Shaping a nanobody against a Pseudomonadota lipoprotein

The surface covered by this nanobody, on a lipoprotein from Pseudomonadota, consisted mostly of beta strands. It included a cluster of aromatic and aliphatic side chains, a polar stretch rich in glutamine, and a proline leading toward a short loop.

Target sequence: MNRRQYLKRVSQGVAAPLLLRTSGLAALSAGAGLLSGCAGPQLSDYAAQTPVLDLRTYFNGIVDAWGVFTDRSGRVVKRFKVVMDCQWQGDEGVLDEAFTYSDGTQQRRIWKLKALPNGRYEGRADDVVGMAAGGVSGNTFRWQYTLALPVDGTVWEVQFDDWMYLMDEQVMMNKAVMRKWGVTLGEVTLSFKRRVPNASGRVS

Starting nanobody: EVQLVESGGGLVQAGGSLGLSCSASGLVFSYYDMGWYRQAPGKQREFVARIYTSGSTEYADTVKGRFTISRDNAKNTVYLQMNSLKPEDTAVYYCSSVAMYSPTYWGQGTLVTVSS

Computed backbone of the complex, before any changes:
């Protein structure tokens, strides 16, 4: 969706009471006086960080994850566990995410990824508008996409800025921010743990 | 306002069949994974069947081979066909809708009683 199409949806009042009731407008005004050096981190800032992340090595086999989604007030509104079944065939990957929420409901999301030159990646999923894109640098992976977020009788297109930091061979930390037109709507805090086979061949 | 309304519950003899449906309104149905859950008196709610936006399905072991979940996105409806019913299938059956980072919605439930 282009910028004009997005503005038309917002101008039609789609989920506007929720976004207007956020303090997001106040947050934007609070940022007006920031110095030019406060543009936020770039992926290259982490190029020297270790361990070096190879996405195809990390997301390979079974990966567990635990996460919360917080709204713009910082309140936890969803708690979940993910079991990911990750497989690669050359440069093409399938990350099959099985979500279990704390109320026992489940959801499934499948990422179809393509590895590109220079540590870049592209991907698609059913709830993603167009193409997700990102890349690795050092221990860090940044993944950006537009999420089709259903809100009652409408679908909002929101921007997801997803940062992942490899801590060791098994654990990766993840923080993602959901925004619409620069206004933070919520955040995901999540930890991944890659299963490794033990001496009996069992994955843990 | 989002509403999920279950129907098709009732009394049925063991070995019989029953079809449940769940009509959704006030949501963009094709973006939601849909599920059936059940709760017997004095017990915790348990998973029965799930159908994803992709059309893929999953079933609880206790109903696999007897129950079939399906969806019709044009009618905003999810179905549960229950065959070879047993007294232990007696419960209130609930419909649910789930989407990434959106509220989960639940129906009010429909009672299924399986007599021996």
């Amino acid at each position: 969706m282009n910028r004009r199409q997005y503005l038309k949806r917002v101008s039609q009042g789609v989920a506007a009471p929720l976004l207007l009731r956020t303090s997001g407008l106040a947050a934007l005004s609070a940022g007006a006086g920031l110095l030019s050096g406060c543009a936020g981190p770039q992926l290259s800032d982490y190029a020297a960080q270790t361990p070096v992340l190879d996405l195809r090595t990390y997301f390979n086999g079974i990966v567990d994850a635990w996460g919360v989604f917080t709204d713009r007030s910082g309140r936890v509104v969803k708690r979940f566990k993910v079991v990911m079944d990750c497989q690669w065939q050359g440069d093409e990957g399938v990350l099959d995410e099985a979500f279990t929420y704390s109320d026992g409901t489940q959801q499934r999301r499948i990422w179809k990824l393509k590895a590109l030159p220079n540590g870049r990646y592209e991907g698609r999923a059913d709830d993603v508008v167009g193409m997700a894109a990102g890349g690795v640098s050092g221990n860090t992976f940044r993944w950006q996409y537009t999420l089709a977020l259903p809100v009652d009788g409408t679908v909002w297109e929101v921007q997801f800025d997803d940062w992942m930091y490899l801590m060791d061979e098994q654990v990766m930390m993840n923080k993602a921010v959901m925004r619409k037109w620069g206004v933070t709507l919520g955040e995901v805090t999540l930890s991944f743990k890659r299963r490794v086979p033990n001496a009996s061949g069992r994955v843990s | 306002e989002v509403q999920l309304v279950e129907s098709g519950g009732g009394l049925v003899q063991a070995g019989g069949s029953l079809g449940l449906s769940c009509s959704a309104s006030g949501l963009v149905f094709s973006y939601y994974d849909m599920g059936w859950y059940r709760q017997a008196p004095g017990k915790q709610r348990e998973f029965v069947a799930r159908i994803y936006t992709s059309g893929s399905t999953e079933y609880a072991d206790t109903v696999k081979g007897r129950f079939t979940i399906s969806r019709d996105n044009a009618k905003n409806t999810v179905y549960l066909q229950m065959n070879s019913l047993k007294p232990e299938d007696t419960a209130v059956y609930y419909c649910s809708s789930v989407a990434m980072y959106s509220p989960t919605y639940w129906g009010q439930g429909t009672l299924v009683t399986v007599s021996s």

All structures and binding changes described here were computed, not measured. Numbering runs sequentially along each chain and follows no antibody scheme.

At the start, the binder's CDR1 loop lay against the target between A148 and V155, CDR2 met target Q106 to R108, and CDR3 reached target K78 and the hydrophobic cluster. Each candidate was built on the best design so far, the current lead, and compared with it.

Introduced into the starting binder, L27I+Y31L+Y32L+D33E was a large setback for predicted binding. Binder Y31 and Y32 had both rested on target P150, while D33 hydrogen-bonded to the backbone of target R108. The candidate could not be placed reliably, so neither the loss of the rings nor the longer acid could be singled out.

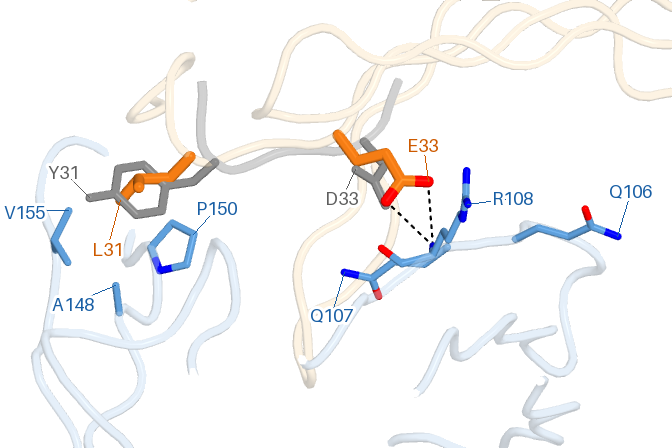
Y31L and D33E near target Q107, R108, P150 and V155, with old side chains gray, new ones orange and target residues blue. Only one of the repeated predictions is pictured each time, with dashes for its possible hydrogen bonds; the text counts only contacts that most of the models share.

With R50Q+Y101F introduced, predicted affinity rose, and this candidate became the current lead. Binder R50 had hydrogen-bonded to target Q106, and Q50 bonded to that residue's backbone. Binder F101 kept the tyrosine's contacts with target F69, L147, F160 and V188, though not F80. Removing a hydroxyl from such oily surroundings plausibly helped, but neither replacement was tested alone.

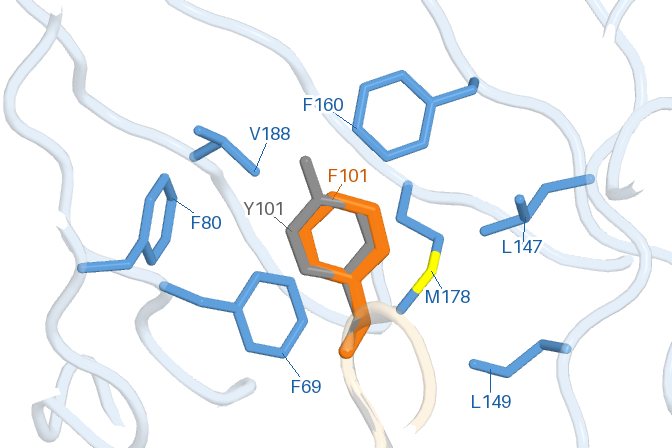
Binder Y101F among target F69, F80, L147, F160 and V188.

Grafting S56L onto the current lead left its modelled grip about the same, and the replacement was not kept. Serine and leucine alike only grazed target R108, suggesting that the added bulk found little to engage.

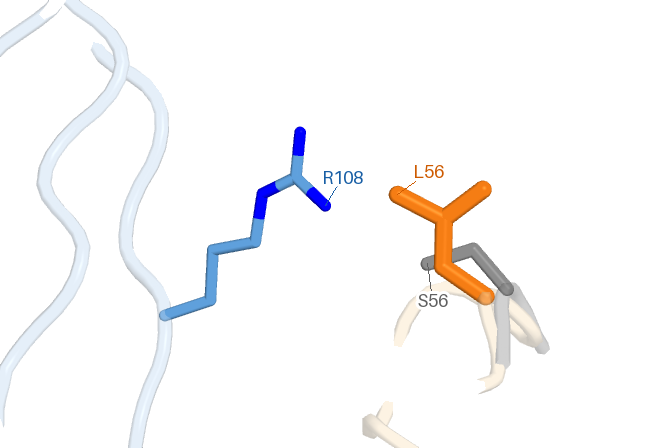
S56L beside target R108.

Should the binder carry D33Y+T104V, the prediction ran, its affinity would fall steeply. Binder D33 had sat lightly against target Q106 to R108, while T104 hydrogen-bonded to target K78 and leaned on target T105. Valine lacks threonine's hydroxyl and tyrosine needs more room than aspartate, but no dependable structure emerged to show which mattered.

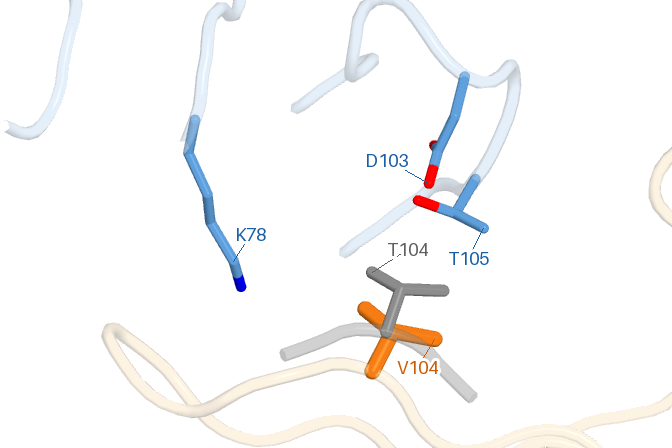
Binder T104V near target K78, D103 and T105.

F101E rendered the binder, by computation, far less potent at binding than the current lead. The phenyl ring had nestled among target F69, L147, F160 and V188, and with glutamate no convincing complex formed. This lone replacement pointed to a need for hydrophobic bulk here, probably because burying a charge among nonpolar groups is costly.

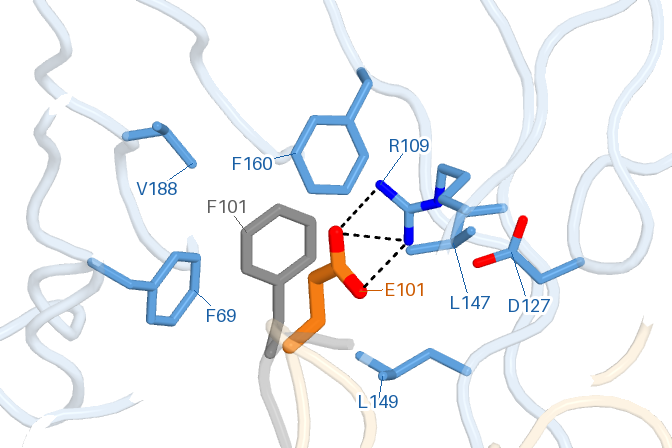
F101E with target F69, L147, F160 and V188.

Bearing Y31F+Y52Q+A99I+S102T, the binder was expected to bind much less readily. Binder Y31 and A99 had touched target P150, Y52 had covered target Q107 and R108, and S102 had hydrogen-bonded with target K78 and P150. Branched side chains may have crowded CDR3, but the binding geometry was too uncertain to tell.

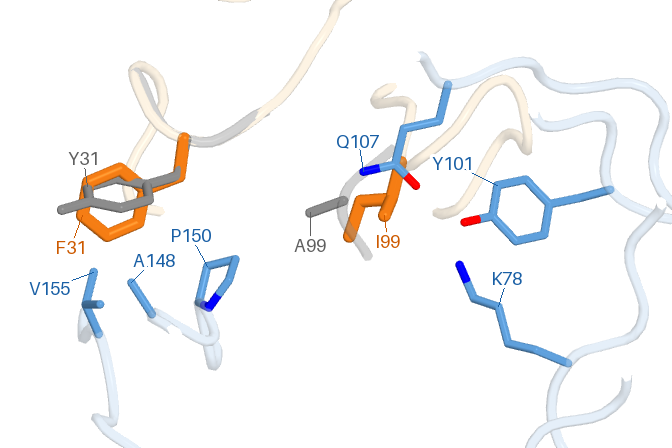
Y31F and A99I, laid onto the earlier design's pose, near target K78, P150 and V155.

Introduced into the current lead, L27N+Y31Q was a severe setback for computed binding. Binder residue 27 stayed peripheral, and Q31 still met target P150 and V155. Elsewhere, the backbone hydrogen bonds from binder G26 to target G153 and from binder V28 to target D152 vanished, as did the contact of binder V98 with target T105. The pair may have altered how CDR1 sat.

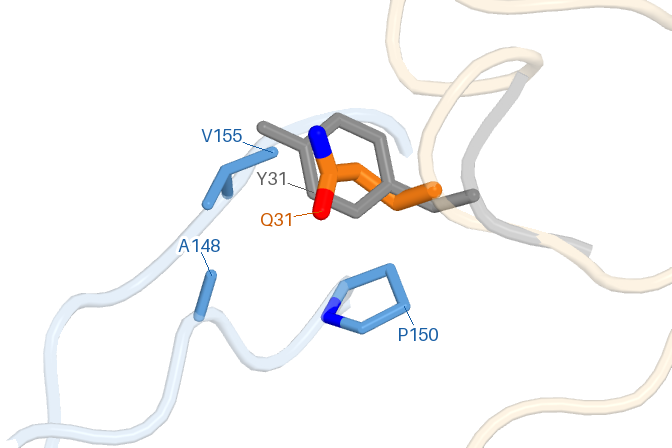
Y31Q beside target A148, P150 and V155.

With V28L+M100L introduced, modelled affinity fell. Binder L28 preserved valine's contacts along target D152 to V155. Binder L100 still met target F99 and R109 and kept its backbone bond to target Q107, but no longer lay against that glutamine. Flexible, unbranched methionine may have fitted better, although V28L could also have contributed.

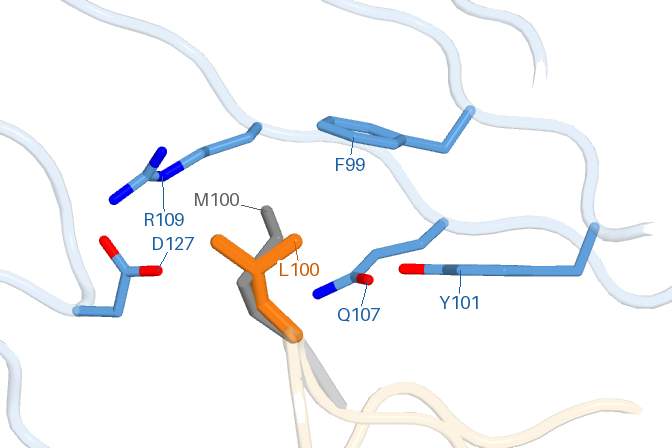
M100L near target F99, Q107 and R109.

Grafting G26P+V28T+Q50Y+F101T onto the current lead greatly loosened its predicted grip, leaving no trustworthy placement. Binder G26 and V28 had made backbone hydrogen bonds with target G153 and D152, and Q50 had bonded to target Q106. Proline restricts the backbone, and threonine could hardly fill the space of binder F101 in the hydrophobic cluster. Either might have hurt.

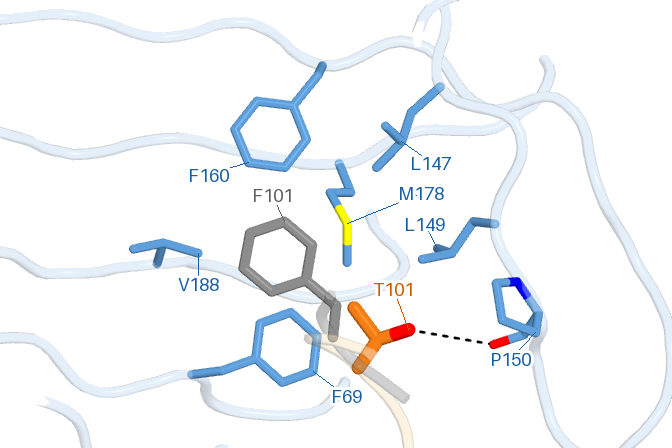
F101T among target F69, L147, F160 and V188.

Were the binder to carry Y32D+T104Y, its affinity would be expected to drop sharply. The pair removed a ring from target P150 and put a bulky one where threonine had bonded to target K78. Both were plausible liabilities, but the new contacts could not be established.

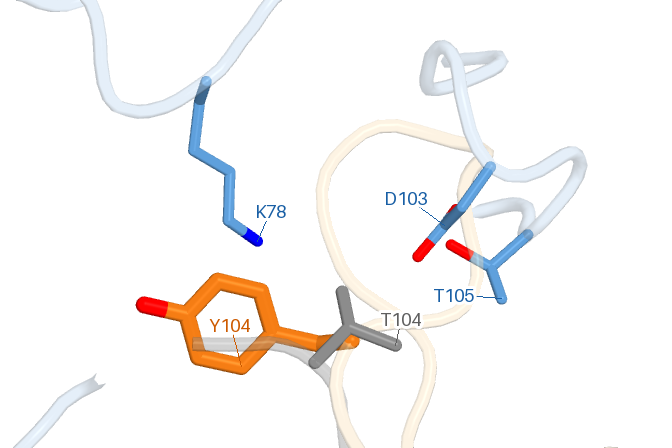
Binder T104Y, laid onto the earlier design's pose, near target K78, D103 and T105.

S54G+S56L+A99N+S102R made the binder more potent at binding in the prediction, and all four passed into the new lead. Binder R102 retained serine's hydrogen bonds, from its own backbone to target K78 and to the backbone of target P150, and added packing against target L149 and P150. Arginine's long aliphatic stem may have suited that nonpolar surface. Binder N99 gained a backbone bond to target K78, while G54 and L56 remained marginal. Binder M100 traded packing on target Q107 and R109 for F80 and V188, Y31 regained target A148, and G26 lost its bond to target G153. The gain belonged to the set as a whole.

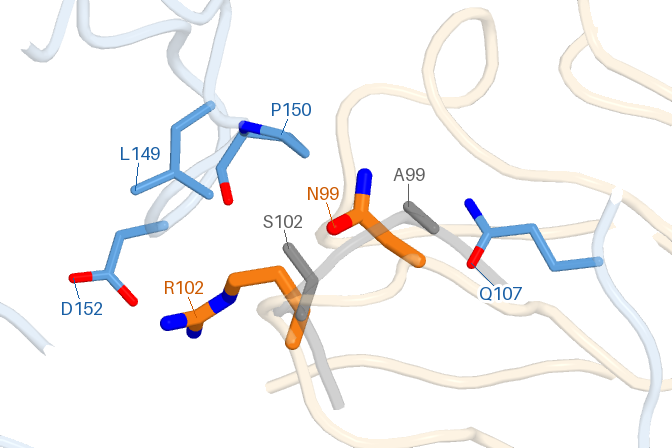
S102R and A99N near target Q107, L149, P150 and D152.

Given T53S+L56S+N99R+R102F, the binder was predicted to bind far less readily. Binder F102 still covered target L149 and P150 and reached V151, but lost the hydrogen bond to the P150 backbone. Binder R99 bonded to the backbone of target A148 and no longer to target K78, and M100 left target F80 and V188. Positions 53 and 56 of the binder had little contact to lose. The new interactions apparently did not make up for the old.

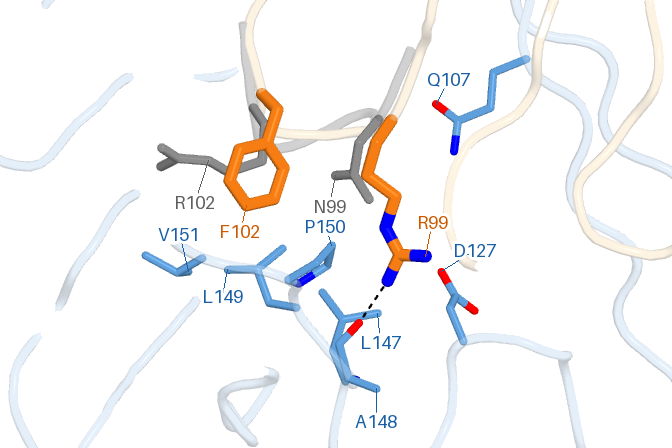
R102F and N99R beside target A148, L149, P150 and V151.

Introduced into this binder, T53H+R102S was a major setback for modelled binding. Binder H53 settled against target D126, but S102 kept only its backbone bond to target K78, giving up target L149 and P150. This supported a role for the arginine, though the histidine might have carried its own cost.

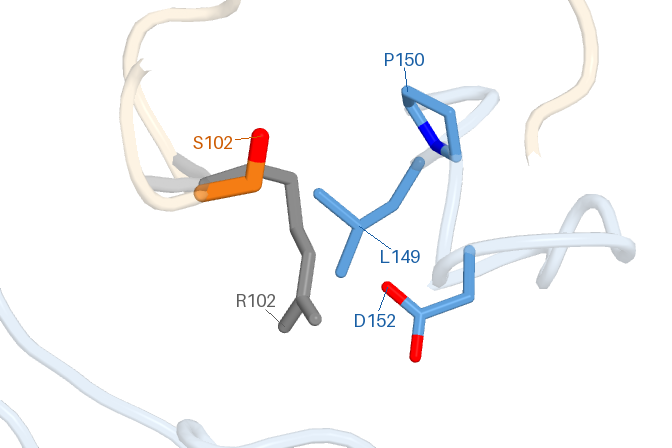
R102S near target L149, P150 and D152.

With E58S introduced, computed affinity rose, making this candidate the current lead. Both glutamate and serine merely brushed target Q106, so the contacts did not explain the gain.

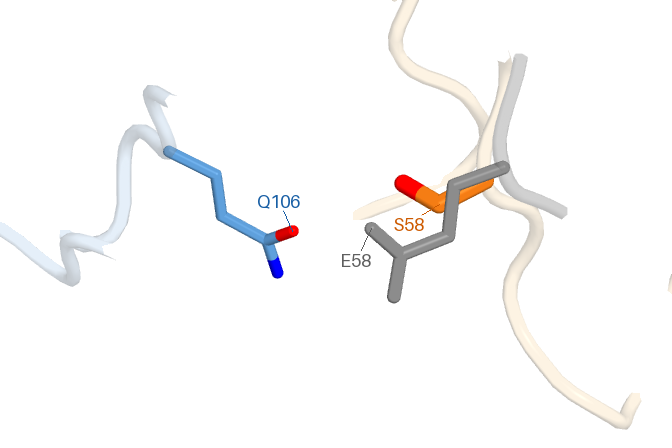
E58S beside target Q106.

Grafting N99A onto the current lead loosened its predicted grip. Alanine still touched target P150, but the backbone bond to target K78 disappeared, and binder M100 shifted from target F80 and V188 back to Q107. Since alanine had made that same bond in the starting design, asparagine probably helped indirectly, by favoring a particular CDR3 shape.

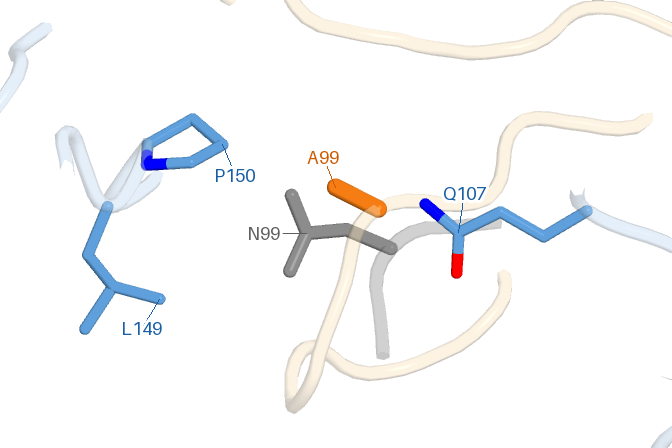
N99A near target Q107, L149 and P150.

Should the binder carry D33G+S96K, the calculation indicated, its affinity would fall a long way. Binder K96 gained a hydrogen bond to target T105, but G33 surrendered aspartate's contact with target Q107 and its bond to the R108 backbone. Binder Y37 also lost hold of target T105 and Q106, suggesting a wider disturbance along the polar strand.

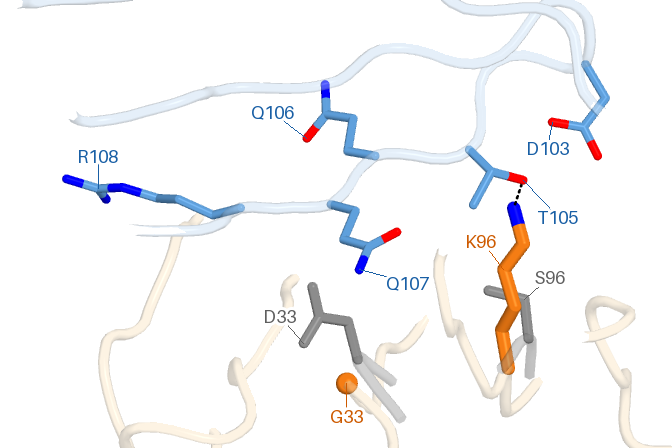
D33G and S96K along target T105, Q106, Q107 and R108.

L27I+Y32N+L56F+M100L left the binder, as modelled, much less potent at binding than the current lead. Binder F56 gained packing on target I110, N32 still met target P150, and I27 stayed at the fringe. However, binder L100 exchanged target F99 and V188 for target Y101, and binder D33 lost target Q107 and R108. Leucine at binder position 100 again accompanied a decline, again without being isolated.

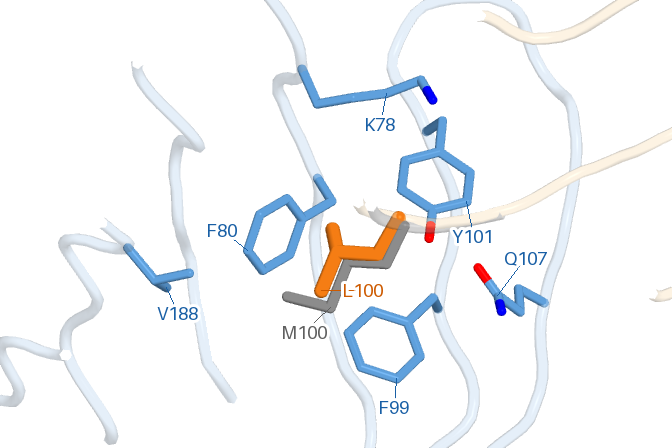
M100L among target F80, F99, Y101 and V188.

Carrying Q50Y+Y52I+L56I+S96E, the binder was expected to bind far less readily, and no credible arrangement was found. Binder Q50 and Y52 had held target Q106 to R108, whereas L56 and S96 made only glancing contact. Disruption along that strand was a reasonable but unconfirmed explanation.

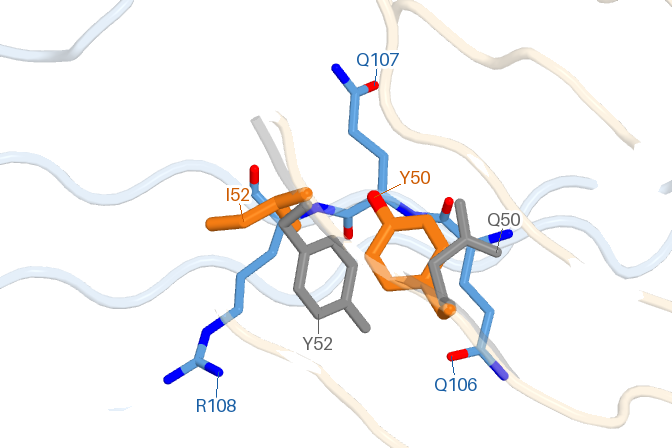
Y52I and Q50Y, laid onto the earlier design's pose, beside target Q106, Q107 and R108.

The best design overall was the lead established by E58S. It carried R50Q+S54G+S56L+E58S+A99N+Y101F+S102R, had a confidently modelled interface, and was predicted to bind far better than the starting nanobody.

Final sequence: EVQLVESGGGLVQAGGSLGLSCSASGLVFSYYDMGWYRQAPGKQREFVAQIYTGGLTSYADTVKGRFTISRDNAKNTVYLQMNSLKPEDTAVYYCSSVNMFRPTYWGQGTLVTVSS

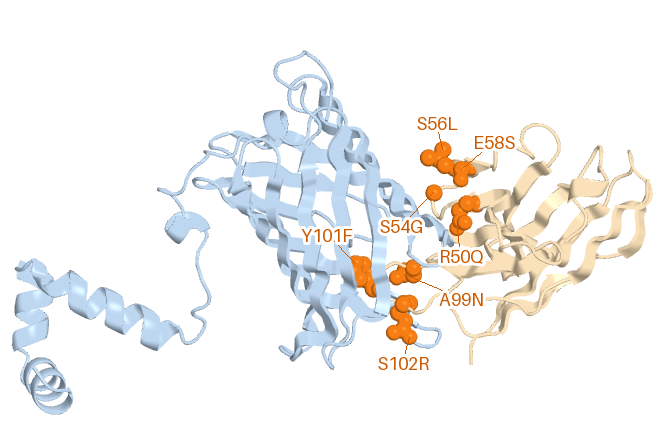
The whole final complex, with the target pale blue, the binder pale orange and side chains that differ from the start as orange spheres.

The predictions favored a binder anchored through CDR3. Binder position 101 called for an aromatic ring, phenylalanine in the best design, against target F69, L147, L149 and F160. Around it, the favored combination was methionine at 100 reaching target F80, F99 and V188, asparagine at 99, and arginine at 102, which both packed and hydrogen-bonded at target P150. On the flanks, binder V28, Y31 and Y32 supplied nonpolar and aromatic surface around target P150, while binder D33, Y37, Q50 and Y52 followed target T105 to R108 with packing and hydrogen bonds to its backbone. Serine was preferred to glutamate at binder position 58, for no evident structural reason.

The clearest things to avoid in the binder were an acid at 101 and, less severely, a return to alanine at 99. Candidates that replaced the CDR1 tyrosines, D33, Y52, M100 or T104 also had poorer predicted binding, but always carried other replacements, so the case for keeping each of those residues was suggestive only.